# Fitting a nanobody to the helical face of a DUF1844 protein

The surface this nanobody covers is mostly helical, with exposed hydrophobic side chains bordered by loops and acidic residues. It belongs to a DUF1844 domain-containing protein from unclassified Theionarchaea. Every structure and binding effect described here is predicted by computation rather than measured.

Target sequence: MSEESTEPVMDFSIYVLNLVTAALYAFGDLGDEKEKDINTAKSIIDILTMLKEKTKGNLTPEEKKILSESIHDMQMRYLKEIKYL

Starting nanobody sequence: QVQLVESGGGLVQAGGSLRLSCAVSGRTRGIIRNGWFRQAPGKEREFVAGIYKIRGYTYVADSAKGRFTISRDNAKNSVYLQMDSLKPEDTALYYCAAEKYTPGGGFFSAGSMDYWGQGTQVTVSS

Predicted starting complex, target first:
Amino acid sequence: MSEESTEPVMDFSIYVLNLVTAALYAFGDLGDEKEKDINTAKSIIDILTMLKEKTKGNLTPEEKKILSESIHDMQMRYLKEIKYL
Amino acid sequence: QVQLVESGGGLVQAGGSLRLSCAVSGRTRGIIRNGWFRQAPGKEREFVAGIYKIRGYTYVADSAKGRFTISRDNAKNSVYLQMDSLKPEDTALYYCAAEKYTPGGGFFSAGSMDYWGQGTQVTVSS
């Protein structure tokens, strides 16, 4: 009872943002560039894409927006990384 | 590395408002989240509000929901806590905190904070 909300609760939007953060780290955008792992970044994009399919029809408008925009942003970042022109 | 300096605490009557500020400086690249915590005498430190750097997503503890709002001004490297409808039970030392991403950490966690300020006292009188 008095313990309610002393810690943040995980929700879908926070989980998506945590995955985006891990992808940005794997791209080298949050730390030491020598620790880049583009394969991991790509795998996280694949996870986000899978989540979009598995949650179809079951997300709030906010959750859907965060997920869709996150996938787009990470896909664009990936194309930049591999210099696709 | 990261320094956090709180300000804006003070004495206020119940029902009043205060705005806390947190100036963030140093090596801020890699900070993924900012938060406010508080600790009353004889009690454990508790979460009050948090904000994700990405998209400014916010969340607020149930005890403060509807009364407190967290925000961030990226141009000023500052984090704010607007506290309205203050109650005596809000009396505490308020800490600003920041979380830096660490590889291999619990990215499924709501997070743990790596840097802390010294705190600013908020006292709410009836």
């Amino acid at each position: 009872m008095s313990e309610e909300s002393t810690e943040p609760v995980m929700d879908f939007s926070i989980y998506v943002l945590n995955l985006v953060t891990a992808a940005l780290y794997a791209f080298g955008d949050l730390g030491d560039e020598k620790e880049k792992d583009i394969n991991t970044a790509k795998s996280i994009i694949d996870i986000l894409t899978m989540l979009k399919e598995k949650t179809k029809g079951n997300l709030t408008p906010e959750e859907k927006k965060i997920l869709s925009e996150s996938i787009h942003d990470m896909q664009m970042r990936y194309l930049k990384e591999i210099k696709y022109l | 590395q990261v320094q956090l300096v709180e300000s804006g605490g003070g004495l206020v009557q119940a029902g009043g408002s205060l705005r806390l500020s947190c100036a963030v400086s140093g090596r801020t690249r890699g900070i993924i989240r900012n938060g406010w915590f508080r600790q009353a005498p004889g009690k454990e430190r508790e979460f009050v509000a948090g904000i994700y750097k990405i998209r400014g997503y916010t969340y607020v503890a149930d005890s403060a929901k509807g009364r407190f709002t967290i925000s961030r001004d990226n141009a000023k490297n500052s984090v704010y806590l607007q506290m309205d409808s203050l109650k005596p039970e809000d009396t505490a030392l308020y800490y600003c905190a920041a979380e830096k991403y660490t590889p291999g950490g619990g990215f499924f966690s709501a997070g743990s904070m790596d840097y802390w300020g010294q705190g600013t006292q908020v006292t709410v009188s009836s």

Numbering is sequential along each chain, not by an antibody scheme. The binder's three variable loops, CDR1 to CDR3, gather around a central target helix bearing Ile14, Leu17, Asn18, Thr21 and Tyr25. CDR2 also reaches another helical stretch at target Ile66, Glu69 and Asp73. All mutations are in the binder, and each candidate is built on and compared with the best design so far, called the reference.

## The central helix and its neighboring loops

The first candidate combines Arg29 to Thr, Ile32 to Thr and Pro103 to Leu. Arg29 hydrogen bonds to the target backbone at Gly28 and Asp29 and touches Leu30, while Ile32 rests on target Thr21 and Pro103 on target Tyr25. Given these mutations, binding is expected to diminish. No reliable bound arrangement emerges, so contacts cannot show which change is responsible.

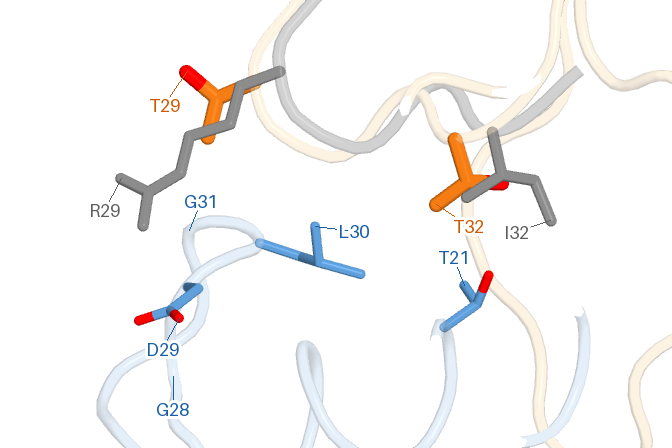
Arg29 to Thr and Ile32 to Thr near target Thr21, Gly28, Asp29 and Leu30, with old side chains gray, new ones orange and target residues blue. Each close-up shows one of several predicted models, with close polar atoms joined by dashes; the discussion ignores those that don't recur across predictions.

The next candidate pairs Tyr52 to Leu with Phe107 to Tyr. Tyr52 lies against target Ile14 and Leu17 and hydrogen bonds to Asn18, while Phe107 touches target Asn18 and Leu19. With both mutations in place, the nanobody is predicted to bind better, and it becomes the reference. Leu52 keeps contact with target Leu17, Tyr107 meets target Met10, and binder Tyr101 now reaches target Leu30. The smaller leucine may let the loops settle differently, but neither mutation can be credited alone.

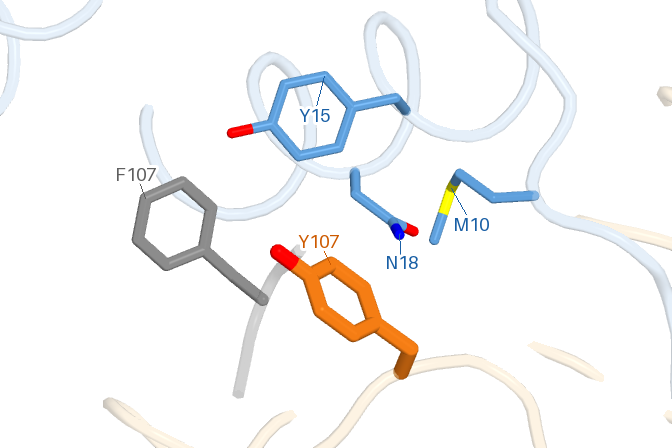
Phe107 to Tyr near target Met10, Tyr15 and Asn18, with the old binder laid onto the new pose.

Pro103 to Ile replaces the CDR3 ring that sits against target Tyr25. The mutation leaves the predicted hold looser than that of the reference. Isoleucine still touches Tyr25, but binder Tyr101 loses target Leu30. Proline restricts the backbone, so it may shape this loop in a way isoleucine cannot.

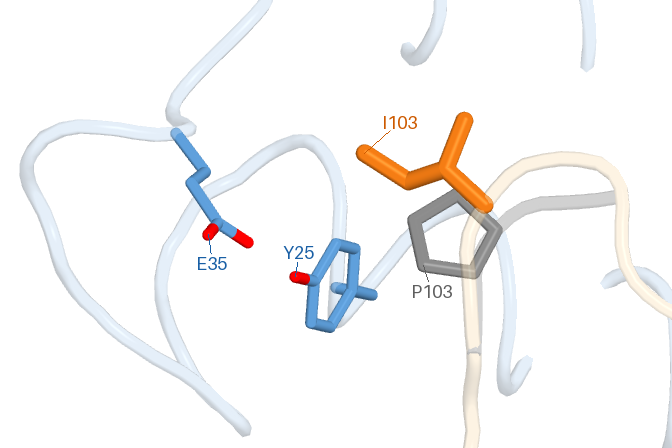
Pro103 to Ile beside target Tyr25 and Glu35.

Pro103 to Phe offers the same target tyrosine an aromatic partner. This form is predicted to grip less tightly. Phenylalanine meets Tyr25, yet binder Tyr101 again loses target Leu30, and binder Tyr57 loses its hydrogen bond to target Asp11. Both replacements suggest that proline's shape matters more here than added hydrophobic surface.

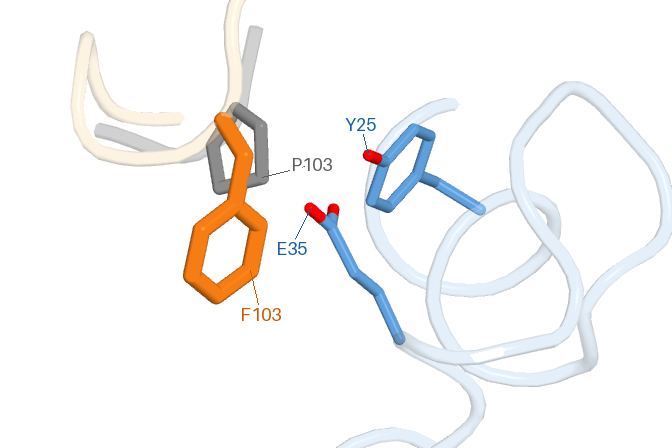
Pro103 to Phe beside target Tyr25 and Glu35.

## CDR2 and the hydrophobic patch

Tyr57 to Pro changes a residue that hydrogen bonds to target Asp11 and spreads over Ser13, Ile14, Leu17 and Ile66. Computed binding after this mutation is reduced. Proline retains target Leu17 and Ile66 but gives up the rest, probably because it has neither the reach of the aromatic ring nor its hydroxyl.

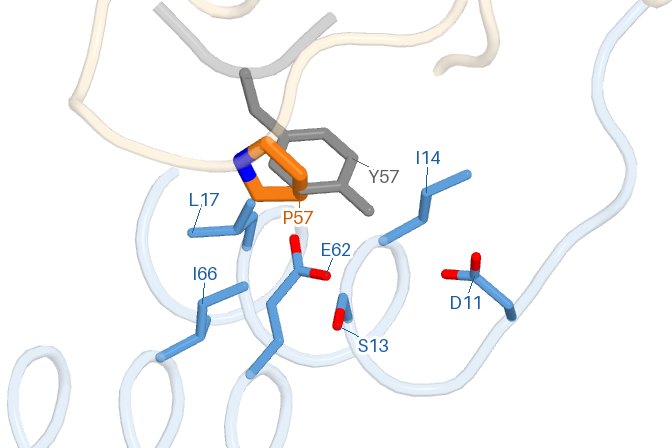
Tyr57 to Pro among target Asp11, Ser13, Ile14, Leu17 and Ile66.

Ile54 to Val, Arg55 to Lys and Gly56 to Ser come together. Ile54 and Arg55 both touch target Leu17, Arg55 forms a salt bridge with target Glu69, and Gly56 has no steady partner. Given these changes, binding is expected to improve, and all three pass into the reference. Val54 meets target Leu17, Val20 and Thr21, Lys55 preserves arginine's contacts, and Ser56 remains unengaged. The shorter valine may seat better against the helix, although its effect is not isolated.

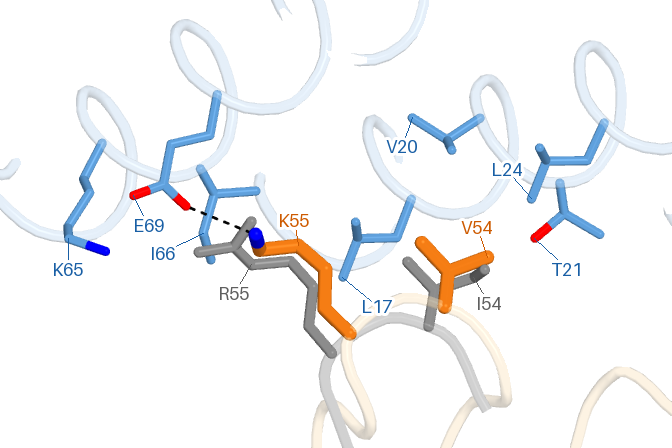
Arg55 to Lys and Ile54 to Val near target Leu17, Val20, Thr21 and Glu69.

Another candidate joins Leu52 to Trp with Tyr59 to Phe. Leu52 touches target Leu17, and Tyr59 covers target Pro8 and Ile14. With this pair in place, the nanobody is predicted to bind worse. Trp52 spans target Ile14, Leu17 and Asn18, but Phe59 loses Ile14, and binder Tyr57 parts from both Ile14 and Asp11. Either the bulky tryptophan or the missing hydroxyl could be unsettling its neighbors.

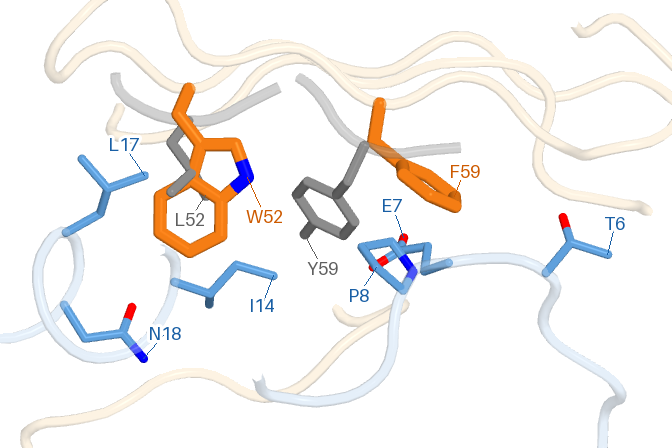
Tyr59 to Phe and Leu52 to Trp near target Pro8, Ile14, Leu17 and Asn18.

Val54 to Phe enlarges the side chain lying on target Leu17, Val20 and Thr21. It leaves the modelled hold far looser. The ring trades target Thr21 for Leu24, and binder Lys55 gains a salt bridge to target Asp73. These contacts hardly explain so large a loss, but the site may have too little room for an aromatic ring.

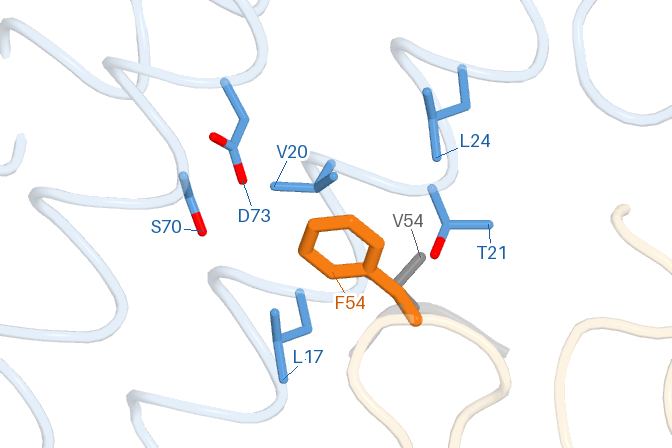
Val54 to Phe against target Leu17, Val20, Thr21 and Leu24.

Tyr59 to Glu puts an acid in place of the ring covering target Pro8 and Ile14. The glutamate form is predicted to grip less tightly. It keeps those contacts but lies close to target Asp11, which loses its hydrogen bond with binder Tyr57. Repulsion between the negative charges is a likely contributor.

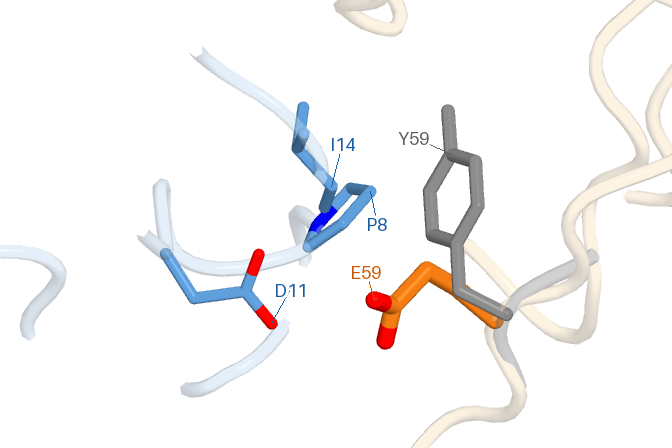
Tyr59 to Glu near target Pro8, Asp11 and Ile14.

Tyr59 to Ala takes the same ring off target Pro8 and Ile14 without adding charge. Predicted binding after this mutation is reduced. Alanine only grazes Ile14, which suggests that the ring's coverage is valuable in itself.

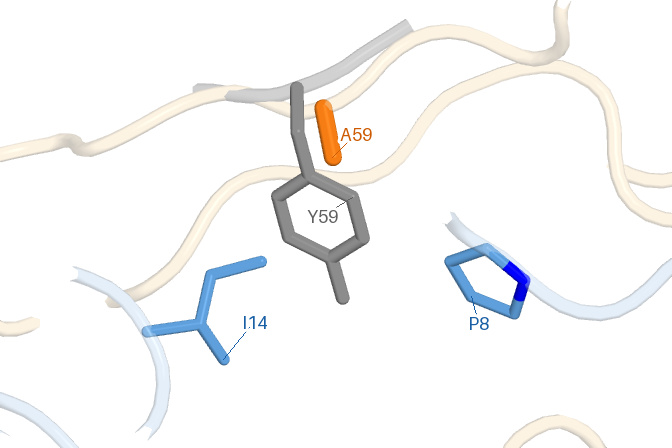
Tyr59 to Ala beside target Pro8 and Ile14.

## The loops flanking target Ile14 and Asn18

Phe108 to Met alters a CDR3 residue that rests on target Asn18 in the reference. Given this mutation, expected binding is about the same, and Phe108 stays. Methionine touches target Ile14 instead, apparently exchanging one modest contact for another.

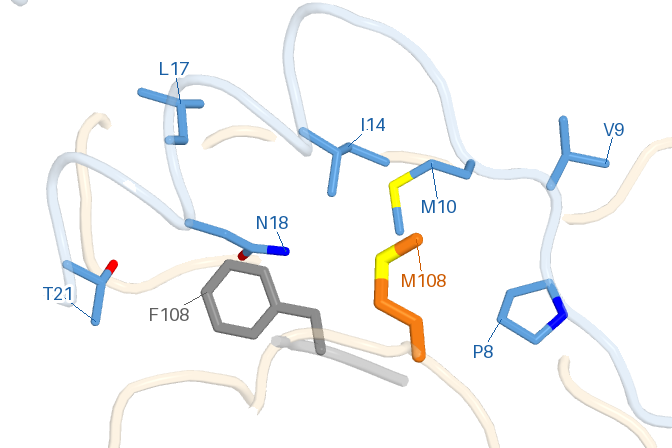
Phe108 to Met near target Met10, Ile14 and Asn18.

Tyr57 to Val accompanies Tyr101 to Gln. Tyr57 links target Asp11 with the patch around Ile14 and Leu17, while Tyr101 covers target Thr21, Ala22, Tyr25 and Leu30. With both replaced, the nanobody is predicted to bind far worse and cannot be placed reliably on the target. Removing a broad ring from each of two loops probably takes away too much packing, though their shares are unknown.

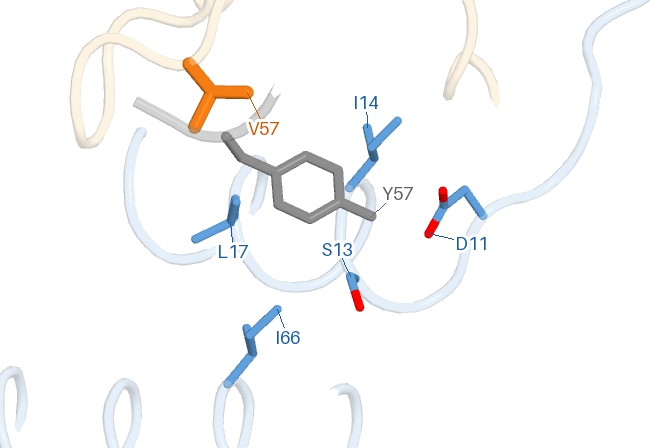
Tyr57 to Val with target Asp11, Ser13, Ile14, Leu17 and Ile66.

Tyr57 to Gln is tried with Lys100 to Ser and Tyr107 to Arg. Tyr57 holds target Asp11 and the adjacent patch, Lys100 has no lasting contact, and Tyr107 now rests on target Asn18. The combination leaves the predicted hold far looser. Gln57 keeps only target Leu17, and neither Ser100 nor Arg107 engages steadily. Lost aromatic packing is a plausible cause, but no single mutation can be blamed.

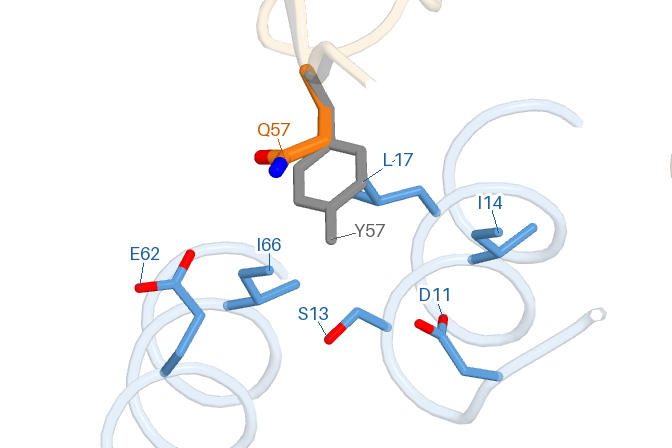
Tyr57 to Gln among target Asp11, Ser13, Ile14, Leu17 and Ile66.

Ile32 to Asn, Tyr101 to Ile and Pro103 to Ile alter overlapping contacts. Ile32 touches target Thr21, Pro103 touches target Tyr25, and Tyr101 spans both along with Ala22 and Leu30. This form is predicted to grip far less tightly, with no dependable bound structure to inspect. Pro103 to Ile is already unfavorable alone, and the other changes may strip further cover from the helix.

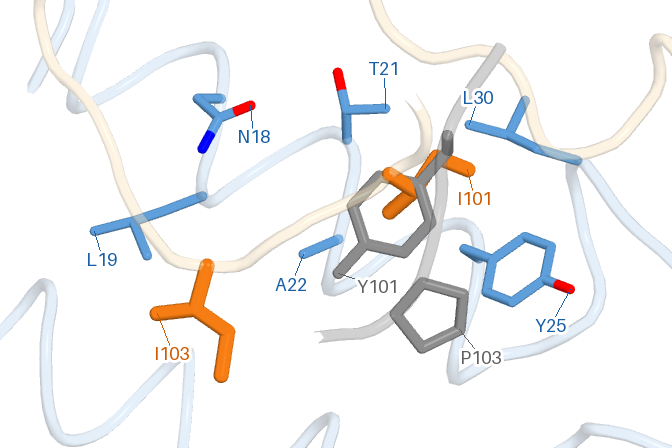
Tyr101 to Ile and Pro103 to Ile with target Thr21, Ala22, Tyr25 and Leu30.

Arg29 to Leu and Tyr107 to Met replace residues touching target Gly31 and Asn18, respectively. Computed binding afterward is essentially unchanged, so the reference stands. Leu29 still meets target Gly31, and Met107 lies on target Tyr15 and Asn18. Unless opposing effects cancel, neither the arginine's charge nor this tyrosine's ring appears essential.

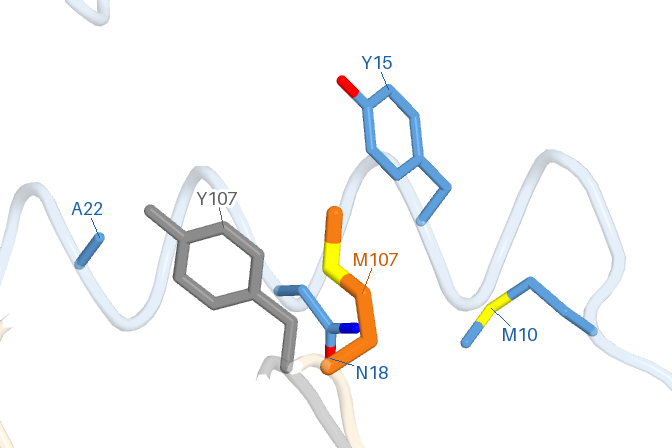
Tyr107 to Met near target Met10, Tyr15, Asn18 and Ala22.

Tyr57 to Ile and Tyr107 to Thr put branched side chains in place of rings, the first spanning target Asp11 and the hydrophobic patch, the second on target Asn18. Given this pair, binding is expected to diminish greatly. Ile57 retains only target Leu17, Thr107 touches target Met10, and binder Lys55 switches its salt bridge from target Glu69 to Asp73. Hydrophobicity alone seems a poor substitute for Tyr57, although Thr107 may share the cost.

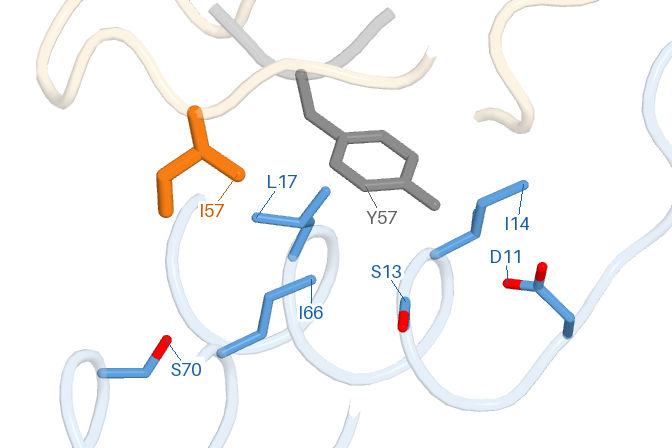
Tyr57 to Ile among target Asp11, Ile14, Leu17 and Ile66.

## The target's N-terminal loop and acidic edge

Phe108 to Thr places a small polar side chain where the ring meets target Asn18. With threonine in place, the nanobody is predicted to bind better, and this becomes the reference. Thr108 only brushes target Met10 and Asn18, but its binder neighbors gain: Tyr107 meets target Leu19, the Ser109 backbone hydrogen bonds to target Asn18, and Ala110 reaches target Pro8. A small residue probably lets the loop lie closer than phenylalanine or the long methionine allows.

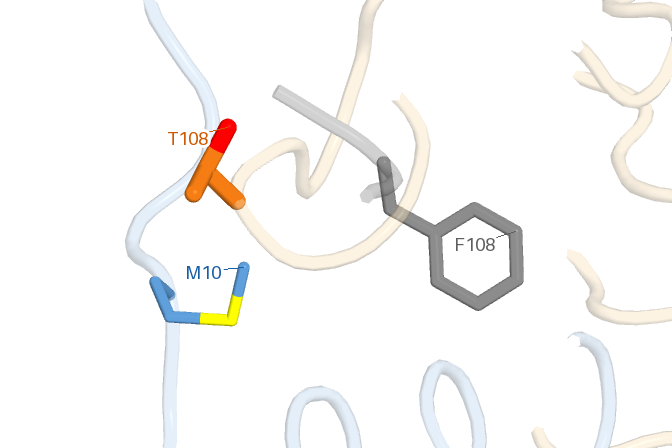
Phe108 to Thr beside target Met10, with the old binder laid onto the new pose.

Ile32 to Thr, Lys55 to Arg and Gly106 to His involve all three loops. Ile32 touches target Thr21, Lys55 contacts target Leu17 and pairs with Glu69, and the Gly106 backbone hydrogen bonds to target Asn18. Together they leave the predicted hold looser. Thr32 keeps its contact and Arg55 adds a salt bridge to target Asp73, but His106 merely skims Asn18, which also loses hydrogen bonds with binder Arg33 and Ser109. Disrupting this network may outweigh the added charge pairing.

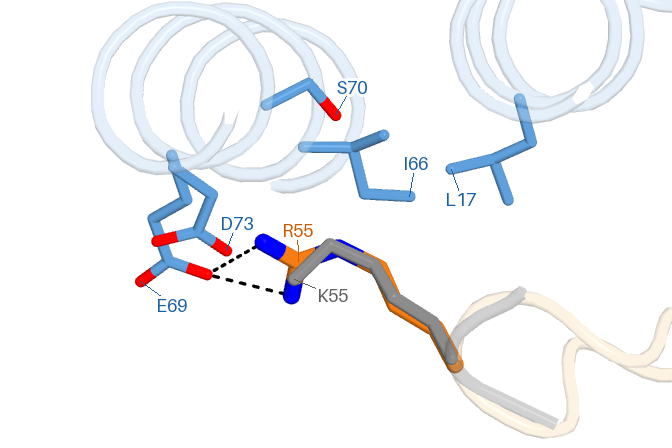
Lys55 to Arg near target Leu17, Ile66, Glu69 and Asp73.

Ala110 to Pro alters a small residue nestled against target Pro8, Met10 and Ile14. Modelled binding after the mutation is reduced. Proline finds no steady contact, binder Arg33 and Tyr107 lose hydrogen bonds to target Asn18, and framework Phe47 loses its backbone bond to target Thr6. The constrained ring probably shifts this end of CDR3 and the surrounding interface.

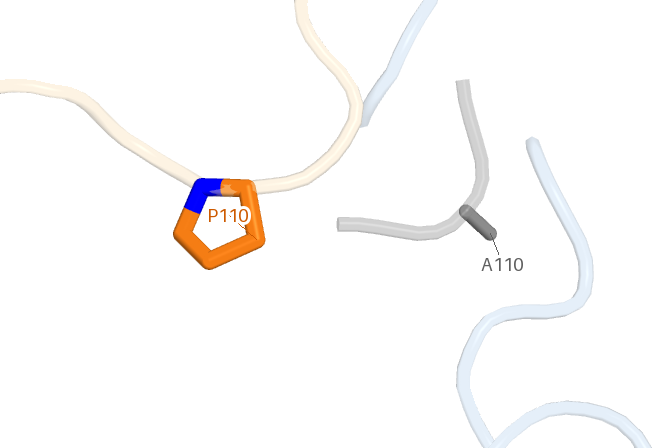
Ala110 to Pro, with the old binder laid onto the new pose and no target residue near enough to draw.

## The interface as a whole

The best design carries Tyr52 to Leu, Ile54 to Val, Arg55 to Lys, Gly56 to Ser, Phe107 to Tyr and Phe108 to Thr. It is predicted to bind far better than the starting nanobody, and its interface is modelled with confidence.

Final nanobody sequence: QVQLVESGGGLVQAGGSLRLSCAVSGRTRGIIRNGWFRQAPGKEREFVAGILKVKSYTYVADSAKGRFTISRDNAKNSVYLQMDSLKPEDTALYYCAAEKYTPGGGYTSAGSMDYWGQGTQVTVSS

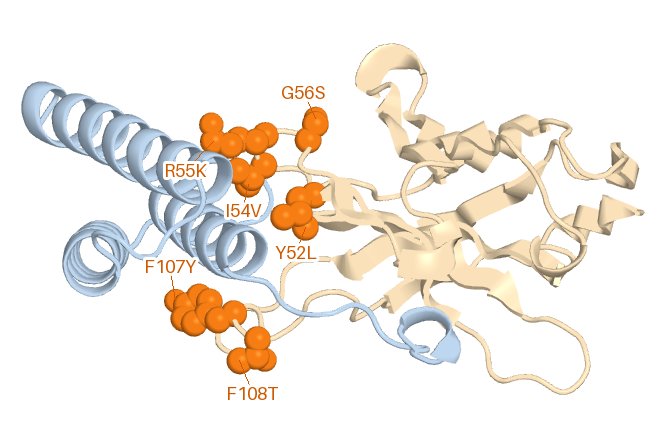
The final complex, with the target pale blue, the binder pale orange and side chains that differ from the start as orange spheres.

The predictions favor broad aromatic cover at the ends of the central helical patch. Binder Tyr57 joins target Asp11 to the surface around Ile14, Leu17 and Ile66, and Tyr59 covers target Pro8 and Ile14. Binder Tyr101, flanked by Ile32 and a rigid Pro103, covers target Thr21 and Tyr25, although positions 32 and 101 are tested only in combinations. Between these ends, the favored design places compact aliphatic residues at binder positions 52 and 54, with a positive charge at 55 facing target Glu69.

In CDR3, the predictions favor small residues, as in Gly106, Thr108 and Ala110, which appear to let the backbone join binder Arg33 in hydrogen bonding to target Asn18. Position 107 seems to accept either tyrosine or methionine. The changes to avoid in the binder are replacing Tyr57 or Pro103, a bulky ring at 54, an acid or a very short side chain at 59, and proline at 110. An added salt bridge to target Asp73 is not predicted to make up for disturbed packing or lost hydrogen bonds.